Binding this site on an acylphosphatase from Bacteroidota poses a mixed chemical problem. Exposed tyrosine rings offer nonpolar surface, but they sit among positively charged side chains and a loop with polar backbone groups. A binder that displaces water here has to compensate for the interactions that water provided.

Target sequence: MTKNIIIRVYGRVQGVGFRYYTREMAIKSGITGYVSNEADGSVYIEAEGAQEQLDVFIRLCKEGPARAIVTDFRKFEGTLMNYSSFRIK

The starting design is a helical minibinder of 87 residues: DEEELSEKEARFLVMDFLIDVEEVLEKYEGNPEARKKIKKLFRNFFKGNGLENNAELRERIVKIFEEEMTEEVKEIMEEVLEEMGLR

Predicted starting complex, target first:
Amino acid sequence: MTKNIIIRVYGRVQGVGFRYYTREMAIKSGITGYVSNEADGSVYIEAEGAQEQLDVFIRLCKEGPARAIVTDFRKFEGTLMNYSSFRIK
Amino acid sequence: DEEELSEKEARFLVMDFLIDVEEVLEKYEGNPEARKKIKKLFRNFFKGNGLENNAELRERIVKIFEEEMTEEVKEIMEEVLEEMGLR
């Protein structure tokens, strides 16, 4: 069953390759959705996939790329949008 | 701080940054403010990623930029590097 989750990542997470890292992790995990930088300095993610795939994706996003420092990671249930790919917006 | 990045990680850093550059170019098409904003992006990028004090990593990053950028954006980057004393 496909689920949609919303993730907000806080810390030193913009300007460190986070969006490209997230897309690569989504591709590896079979996740669709998108990632974007927010004006408050956070990274916003919508991710769709089966729970098992989402669990892997979430773990990878909490880690982040080498230069990121994730200080807070928030996850919420979202509305299914039926994304066909994972995009950087 | 001394840090080694894989080629893939360095490319992620560059490509992620170039998204911001493209957004400025698109938003400010034909506006001379675009150059000023892009220069600020490059200065923050080189400082924020510790590239002022790591010439080896800086050279690798610049090479990736040269592969991925238009001549206009390359010129802006070179100006910033010169201004920062890195050229």

Structures and outcomes alike are computed rather than measured, with each effect judged by comparing predicted interfaces. Every step mutates the binder, working from the best design so far.

## Step 1: Positions 3, 12, 16 and 48

In the binder's first helix, Phe12 rests against target Tyr20, Tyr21 and Glu24, while Asp16 pairs with the charge of target Arg19 and hydrogen-bonds to its backbone. The backbone of Gly48, in the second helix, bonds to target Arg12, and Glu3 has no lasting contact. What happens on changing Glu3 to Ile, Phe12 to His, Asp16 to Asn and Gly48 to Gln?

Result: The modelled interface deteriorates sharply, and the binder can no longer be placed reliably. Neutralizing Asp16 and making the ring at 12 more polar are plausible causes, though their effects cannot be separated.

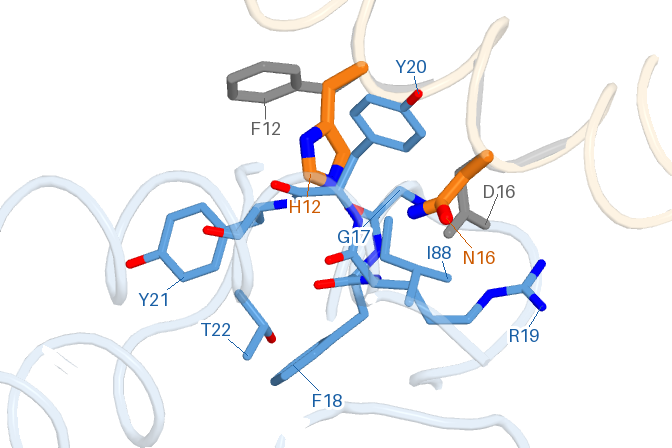
Asp16 to Asn and Phe12 to His, overlaid on the earlier pose, with old side chains gray, new ones orange and target residues, including Arg19, Tyr20 and Tyr21, blue. Only one of the repeated predictions is pictured each time, with dashes for its possible hydrogen bonds; the discussion ignores those that don't recur across predictions.

## Step 2: Positions 34, 44 and 69

Ala34 and Asn44 lie in the binder's second helix and Met69 in a loop, none in sustained contact with the target. What comes of Ala34 to Ile, Asn44 to Asp and Met69 to Leu?

Result: The set is predicted to be harmless, but brings no gain and is not kept. The new residues do not engage the target either, which probably explains the indifference.

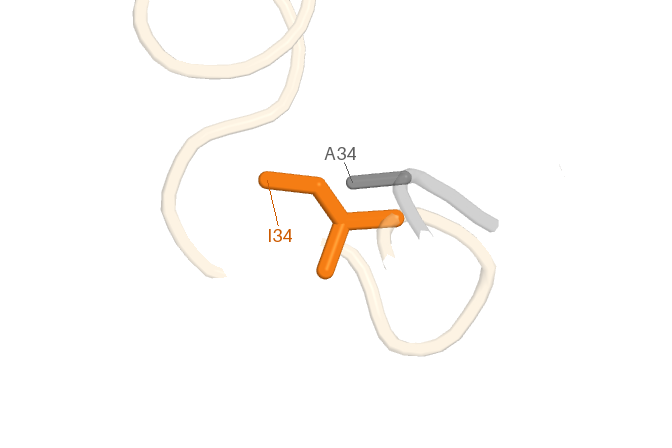
Ala34 to Ile, with no target residue close enough to draw.

## Step 3: Positions 12, 15, 19 and 20

Along the first helix, Phe12, Met15 and Ile19 all touch target Tyr20. Ile19 also meets target Arg19 and Ile88, and Asp20 forms a salt bridge with that arginine. How does the binder fare with Phe12 to Leu, Met15 to Leu, Ile19 to Glu and Asp20 to Tyr?

Result: Predicted binding is far weaker, with no dependable docking arrangement. Reshaping the nonpolar patch around target Tyr20 while placing a charge in it may spoil the fit.

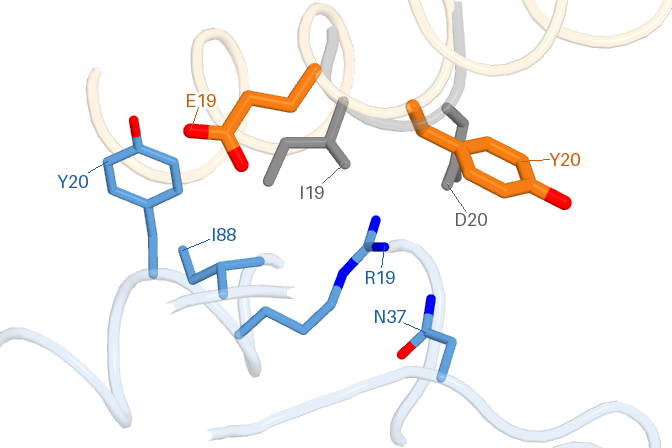
Ile19 to Glu and Asp20 to Tyr, overlaid on the earlier pose beside target Arg19, Tyr20 and Ile88.

## Step 4: Positions 13, 15 and 20

Leu13, also in the first helix, covers target Val16, while Met15 and Asp20 meet target Tyr20 and Arg19 respectively. What is the effect of Leu13 to Ser, Met15 to Phe and Asp20 to Thr?

Result: These mutations are expected to reduce affinity greatly, and the binder's position becomes uncertain. Serine is probably too small and polar to replace leucine, and a rigid ring may not fit where flexible methionine does.

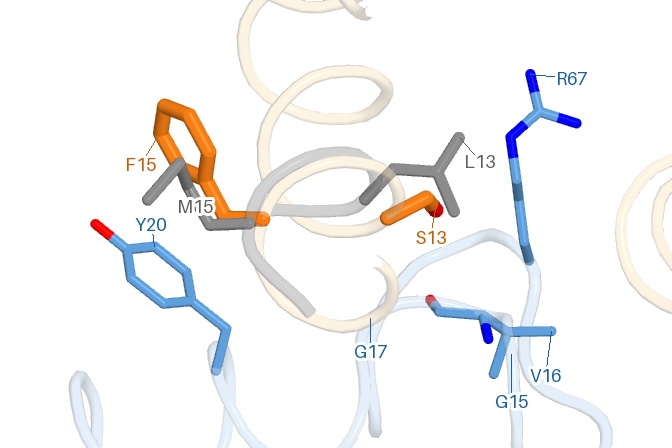
Leu13 to Ser and Met15 to Phe near target Val16, Tyr20 and Arg67.

## Step 5: Positions 3, 29 and 56

The binder's Glu3 and Glu29 sit in loops and Glu56 in the third helix, all without a regular partner on the target. What follows from Glu3 to Asp, Glu29 to Pro and Glu56 to Lys?

Result: Predicted binding is about the same, so the starting design stays. None of the replacements settles against the target, suggesting that some change of charge is tolerated outside the interface.

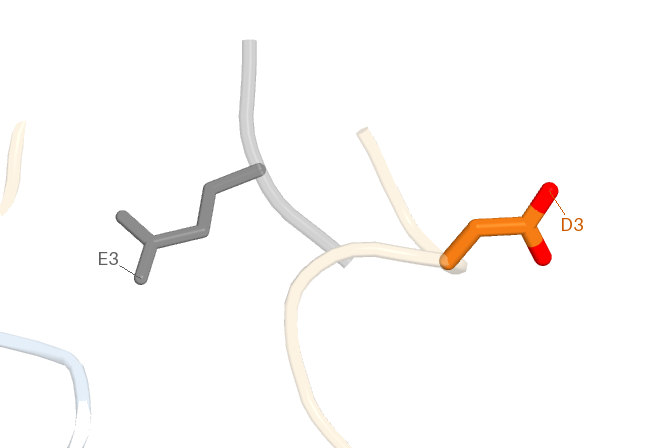
Glu3 to Asp, with the old binder overlaid on the new pose and no target residue nearby.

## Step 6: Positions 16, 19, 48 and 57

Asp16 holds target Arg19, Ile19 spans target Arg19, Tyr20 and Ile88, and Gly48 bonds to target Arg12. Leu57, in the third helix, only grazes target Arg67. How does the interface respond to Asp16 to Glu, Ile19 to Val, Gly48 to Ser and Leu57 to Phe?

Result: The modelled interface deteriorates, although the binder still docks. Glu16 keeps the salt bridge and bonds to the backbone of target Gly17, Phe18 and Arg19. Phe57 leans on target Arg67, and binder Glu9 gains contact with target Pro65 and Ala66.

However, the shorter Val19 reaches only target Ile88, Ser48 loses the bond to target Arg12, and binder Asn49 loses its bond to the backbone of target Gly15. These losses apparently outweigh the gains.

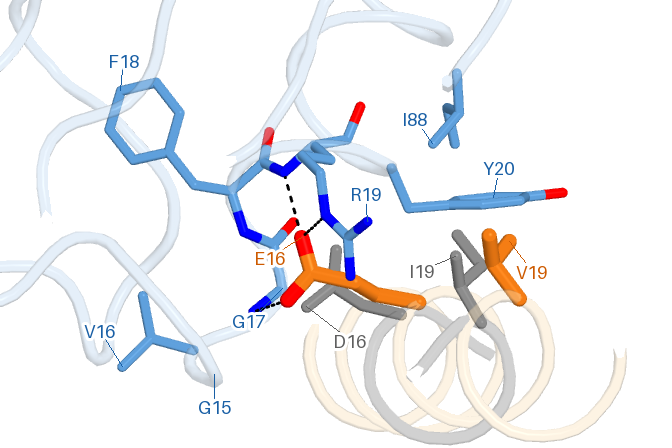
Asp16 to Glu and Ile19 to Val with target Gly17, Phe18, Arg19, Tyr20 and Ile88.

## Step 7: Positions 15, 16, 20 and 48

Met15 lies against target Tyr20, Asp16 and Asp20 both pair with target Arg19, and Gly48 bonds to target Arg12. What do Met15 to Trp, Asp16 to Ile, Asp20 to Tyr and Gly48 to Gln do?

Result: The combination is predicted to be very harmful, and no convincing complex emerges. One likely factor is that an isoleucine side chain can supply neither the charge nor the hydrogen bonding of Asp16.

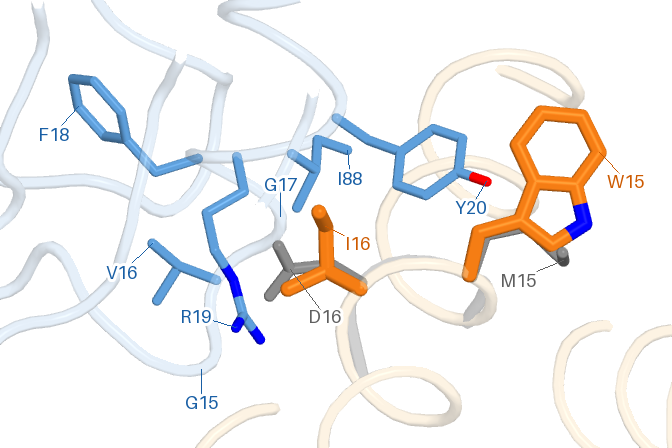
Asp16 to Ile and Met15 to Trp, overlaid on the earlier pose near target Gly17, Arg19 and Tyr20.

## Step 8: Positions 9, 19 and 20

Glu9, early in the first helix, brushes target Ala66. Ile19 and Asp20 both meet target Arg19, with Ile19 also reaching target Tyr20 and Ile88. Where do Glu9 to Ile, Ile19 to Asp and Asp20 to Glu lead?

Result: Predicted binding is much weaker, and the binding geometry is unresolved. Despite the nearby arginine, aspartate at 19 may be a poor neighbor for the nonpolar Ile88 of the target.

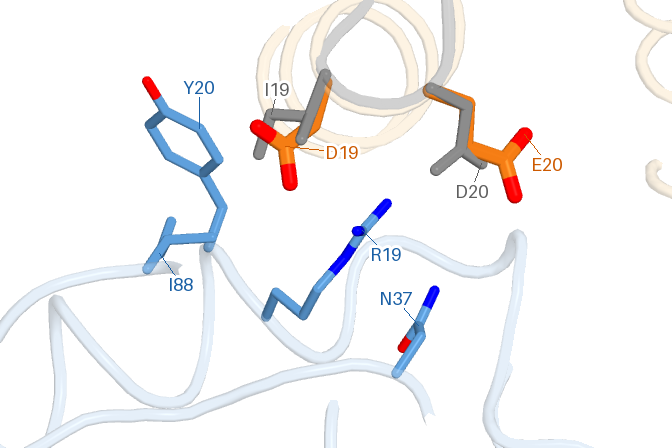
Ile19 to Asp and Asp20 to Glu, overlaid on the earlier pose beside target Arg19, Tyr20 and Ile88.

## Step 9: Positions 3, 12 and 13

Phe12 sits against target Tyr20, Tyr21 and Glu24, and Leu13 against target Val16, while Glu3 is unengaged. What happens with Glu3 to Gln, Phe12 to Ile and Leu13 to His?

Result: A large drop in affinity is expected, with no trustworthy placement of the binder. Isoleucine lacks a flat face to offer the tyrosines, and histidine may be too polar for the valine.

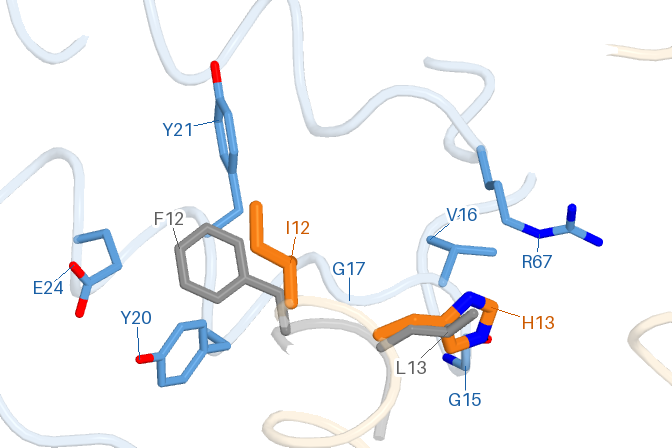
Phe12 to Ile and Leu13 to His with target Val16, Tyr20, Tyr21 and Glu24.

## Step 10: Positions 3, 5, 13 and 49

In the binder's opening loop, Glu3 has no partner and Leu5 skims target Ala66 and Arg67. Leu13 covers target Val16, and Asn49 bonds to the backbone of target Gly15. How do Glu3 to Tyr, Leu5 to Glu, Leu13 to His and Asn49 to Gln play out?

Result: The modelled interface deteriorates severely, leaving no reliable contacts to inspect. His13 is again a suspect, though the longer Gln49 could also misplace a hydrogen bond.

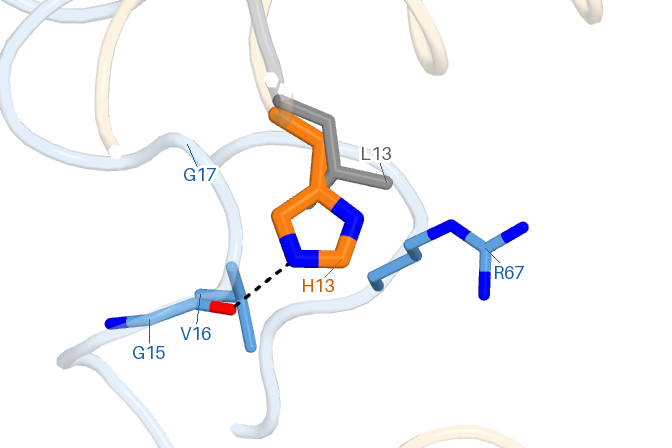
Leu13 to His near target Gly15, Val16, Gly17 and Arg67.

## Step 11: Positions 5, 13 and 19

Leu5 lightly touches target Ala66 and Arg67, Leu13 meets target Val16, and Ile19 nestles among target Arg19, Tyr20 and Ile88. What is the effect of Leu5 to Arg, Leu13 to Thr and Ile19 to Trp?

Result: Together they are predicted to be strongly harmful, and the binder finds no clear seat. Threonine may cover the valine poorly, tryptophan may crowd its site, and Arg5 could repel target Arg67.

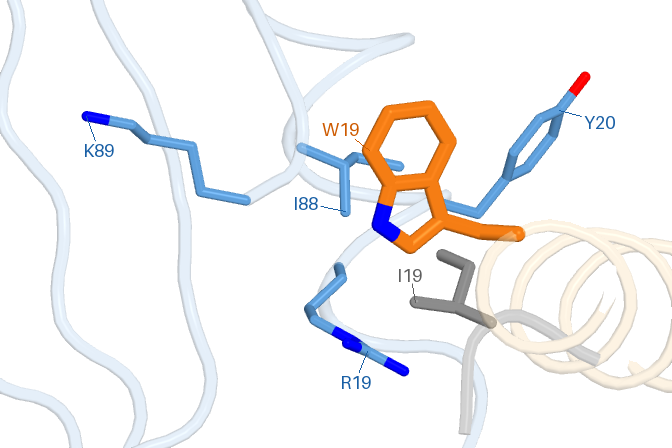
Ile19 to Trp with target Arg19, Tyr20, Ile88 and Lys89.

## Step 12: Positions 5, 13, 16 and 49

Leu13, Asp16 and Asn49 together hold the target stretch from Gly15 to Arg19, while Leu5 just reaches target Ala66 and Arg67. What comes of Leu5 to Arg, Leu13 to Gly, Asp16 to Arg and Asn49 to Val?

Result: Predicted binding is far weaker, with no well-defined complex. Arg16 would face a like charge in target Arg19, while Gly13 and Val49 would give up packing and hydrogen bonding respectively. Any of these could contribute.

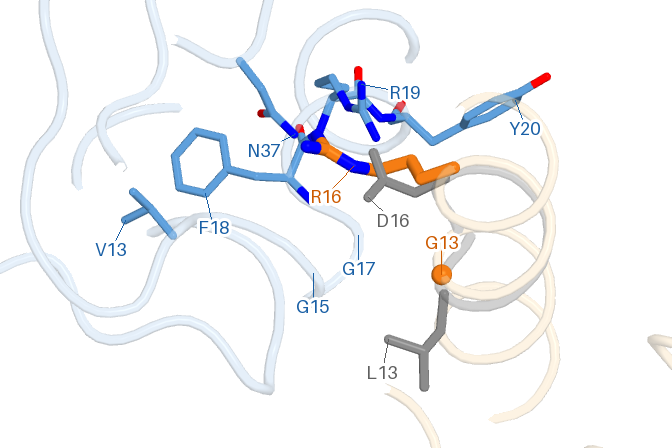
Asp16 to Arg and Leu13 to Gly, overlaid on the earlier pose near target Gly15, Gly17 and Arg19.

## Step 13: Positions 15, 16 and 57

Met15 contacts target Tyr20, Asp16 fits against target Gly17 and Arg19, and Leu57 lies at the fringe of target Arg67. How does the design respond to Met15 to Ile, Asp16 to Gln and Leu57 to Trp?

Result: The set is expected to reduce affinity steeply, and docking is uncertain. Of the replacements at 16 so far, only glutamate appears in a clearly docked variant. That suggests the negative charge matters, although other mutations accompany each case.

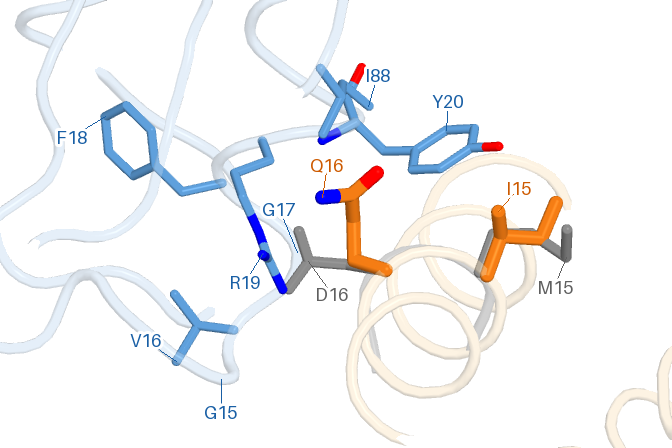
Asp16 to Gln and Met15 to Ile, overlaid on the earlier pose beside target Gly17, Arg19 and Tyr20.

## Step 14: Positions 12, 44 and 64

Phe12 presses against target Tyr20, Tyr21 and Glu24, whereas Asn44 and the third helix's Ile64 have no consistent target contact. What happens with Phe12 to Tyr, Asn44 to Asp and Ile64 to Gly?

Result: The modelled interface improves, and this becomes the best design so far, with all three mutations carried forward. Tyr12 stays against both target tyrosines, though not Glu24. Binder Glu9 now meets target Ala66 and forms a salt bridge with target Arg67, which binder Leu13 also reaches, while Ile19 leaves target Tyr20.

Tyrosine preserves the six-membered ring and adds a hydroxyl compatible with water, so it may allow a slightly different seating. It cannot take sole credit, since Gly64 could act indirectly through the fold.

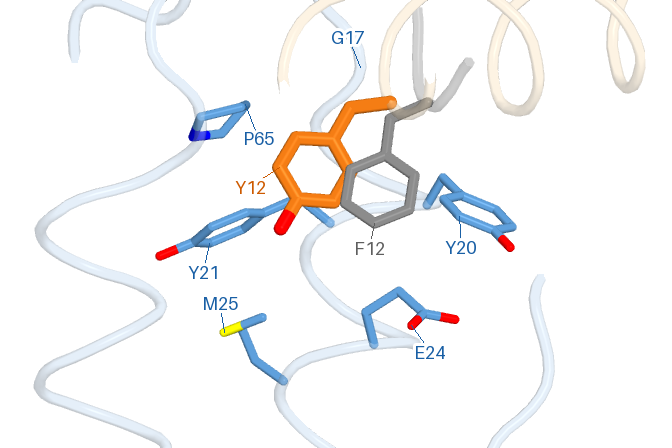
Phe12 to Tyr with target Tyr20, Tyr21, Glu24 and Met25.

## Step 15: Positions 20, 37, 55 and 65

Asp20 forms its salt bridge with target Arg19. Lys37 in the second helix, and Ala55 and Phe65 in the third, make no lasting contact. What follows from Asp20 to Ser, Lys37 to Glu, Ala55 to Pro and Phe65 to Leu?

Result: These mutations are expected to enhance affinity, and all four join the best design so far. Ser20 hydrogen-bonds to target Arg19, and binder Glu23 gains a salt bridge to it. Binder Glu9 trades its bridge with target Arg67 for contact with target Pro65 and a bond to the backbone of target Ala66. Binder Asp16 loses a bond to the backbone of target Tyr20.

A small neutral residue at 20 may let the arginine pair with Glu23, one helical turn along, though the other mutations may contribute too.

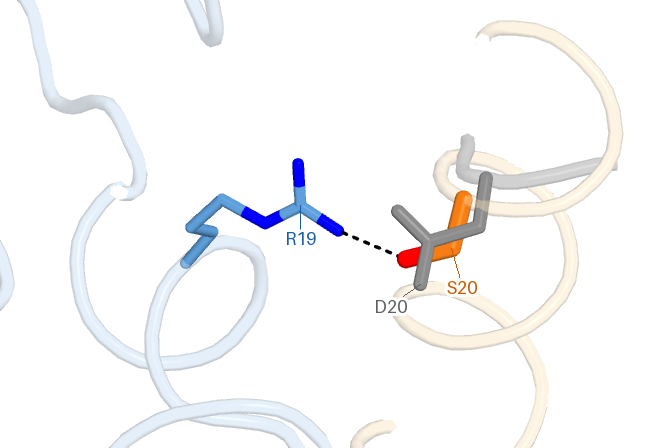
Asp20 to Ser beside target Arg19.

## Step 16: Positions 3, 5, 13 and 15

Leu5 now rests on target Arg67, Leu13 on target Val16 and Arg67, and Met15 on target Tyr20, while Glu3 remains free. What do Glu3 to Lys, Leu5 to Phe, Leu13 to Tyr and Met15 to Arg do?

Result: Predicted binding is much weaker, with no credible bound arrangement, and the mutations are dropped. The larger rings may crowd target Arg67, and added positive charge probably suits this arginine-rich site poorly.

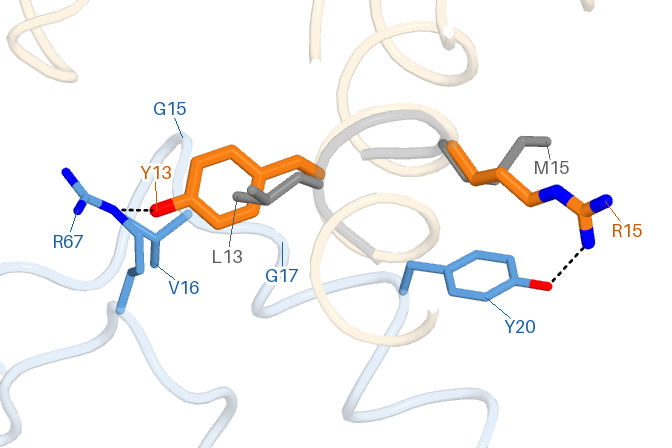
Leu13 to Tyr and Met15 to Arg near target Val16, Tyr20 and Arg67.

## What this target wants

The best design overall comes from step 15, and its predicted binding is far stronger than the starting design's. It carries Phe12 to Tyr, Asp20 to Ser, Lys37 to Glu, Asn44 to Asp, Ala55 to Pro, Ile64 to Gly and Phe65 to Leu.

Final sequence: DEEELSEKEARYLVMDFLISVEEVLEKYEGNPEARKEIKKLFRDFFKGNGLENNPELRERIVKGLEEEMTEEVKEIMEEVLEEMGLR

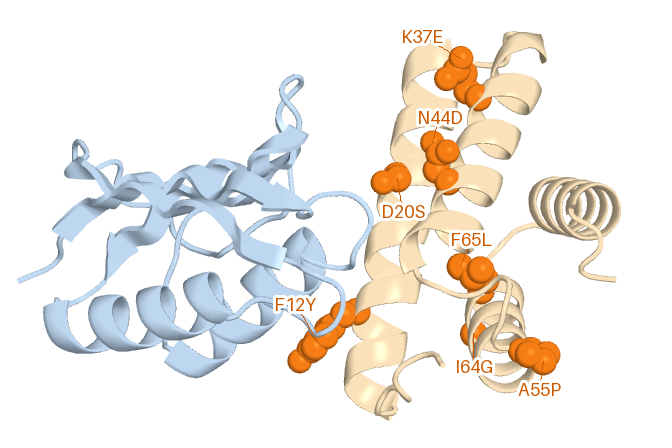
The final complex, with the target pale blue, the binder pale orange and side chains that differ from the start as orange spheres.

The predictions favor a first helix that combines close nonpolar packing with well-placed acids. That means tyrosine or phenylalanine at 12 against target Tyr20 and Tyr21, leucine at 13 against target Val16, methionine at 15 against target Tyr20, and isoleucine at 19 against target Ile88. Target Arg19 is best served by binder Asp16, which engages both its charge and its backbone, supported by Ser20 and Glu23. At the edges, binder Leu5 and Glu9 meet the target loop from Pro65 to Arg67, while binder Gly48 and Asn49 hydrogen-bond to target Arg12 and Gly15.

Because the mutations come in groups, each preference is an inference. With that caution, the predictions argue against removing the negative charge at 16, giving up the six-membered ring at 12, putting an acid or a bulky ring at 19, or replacing the binder's Leu13, Met15, Gly48 or Asn49.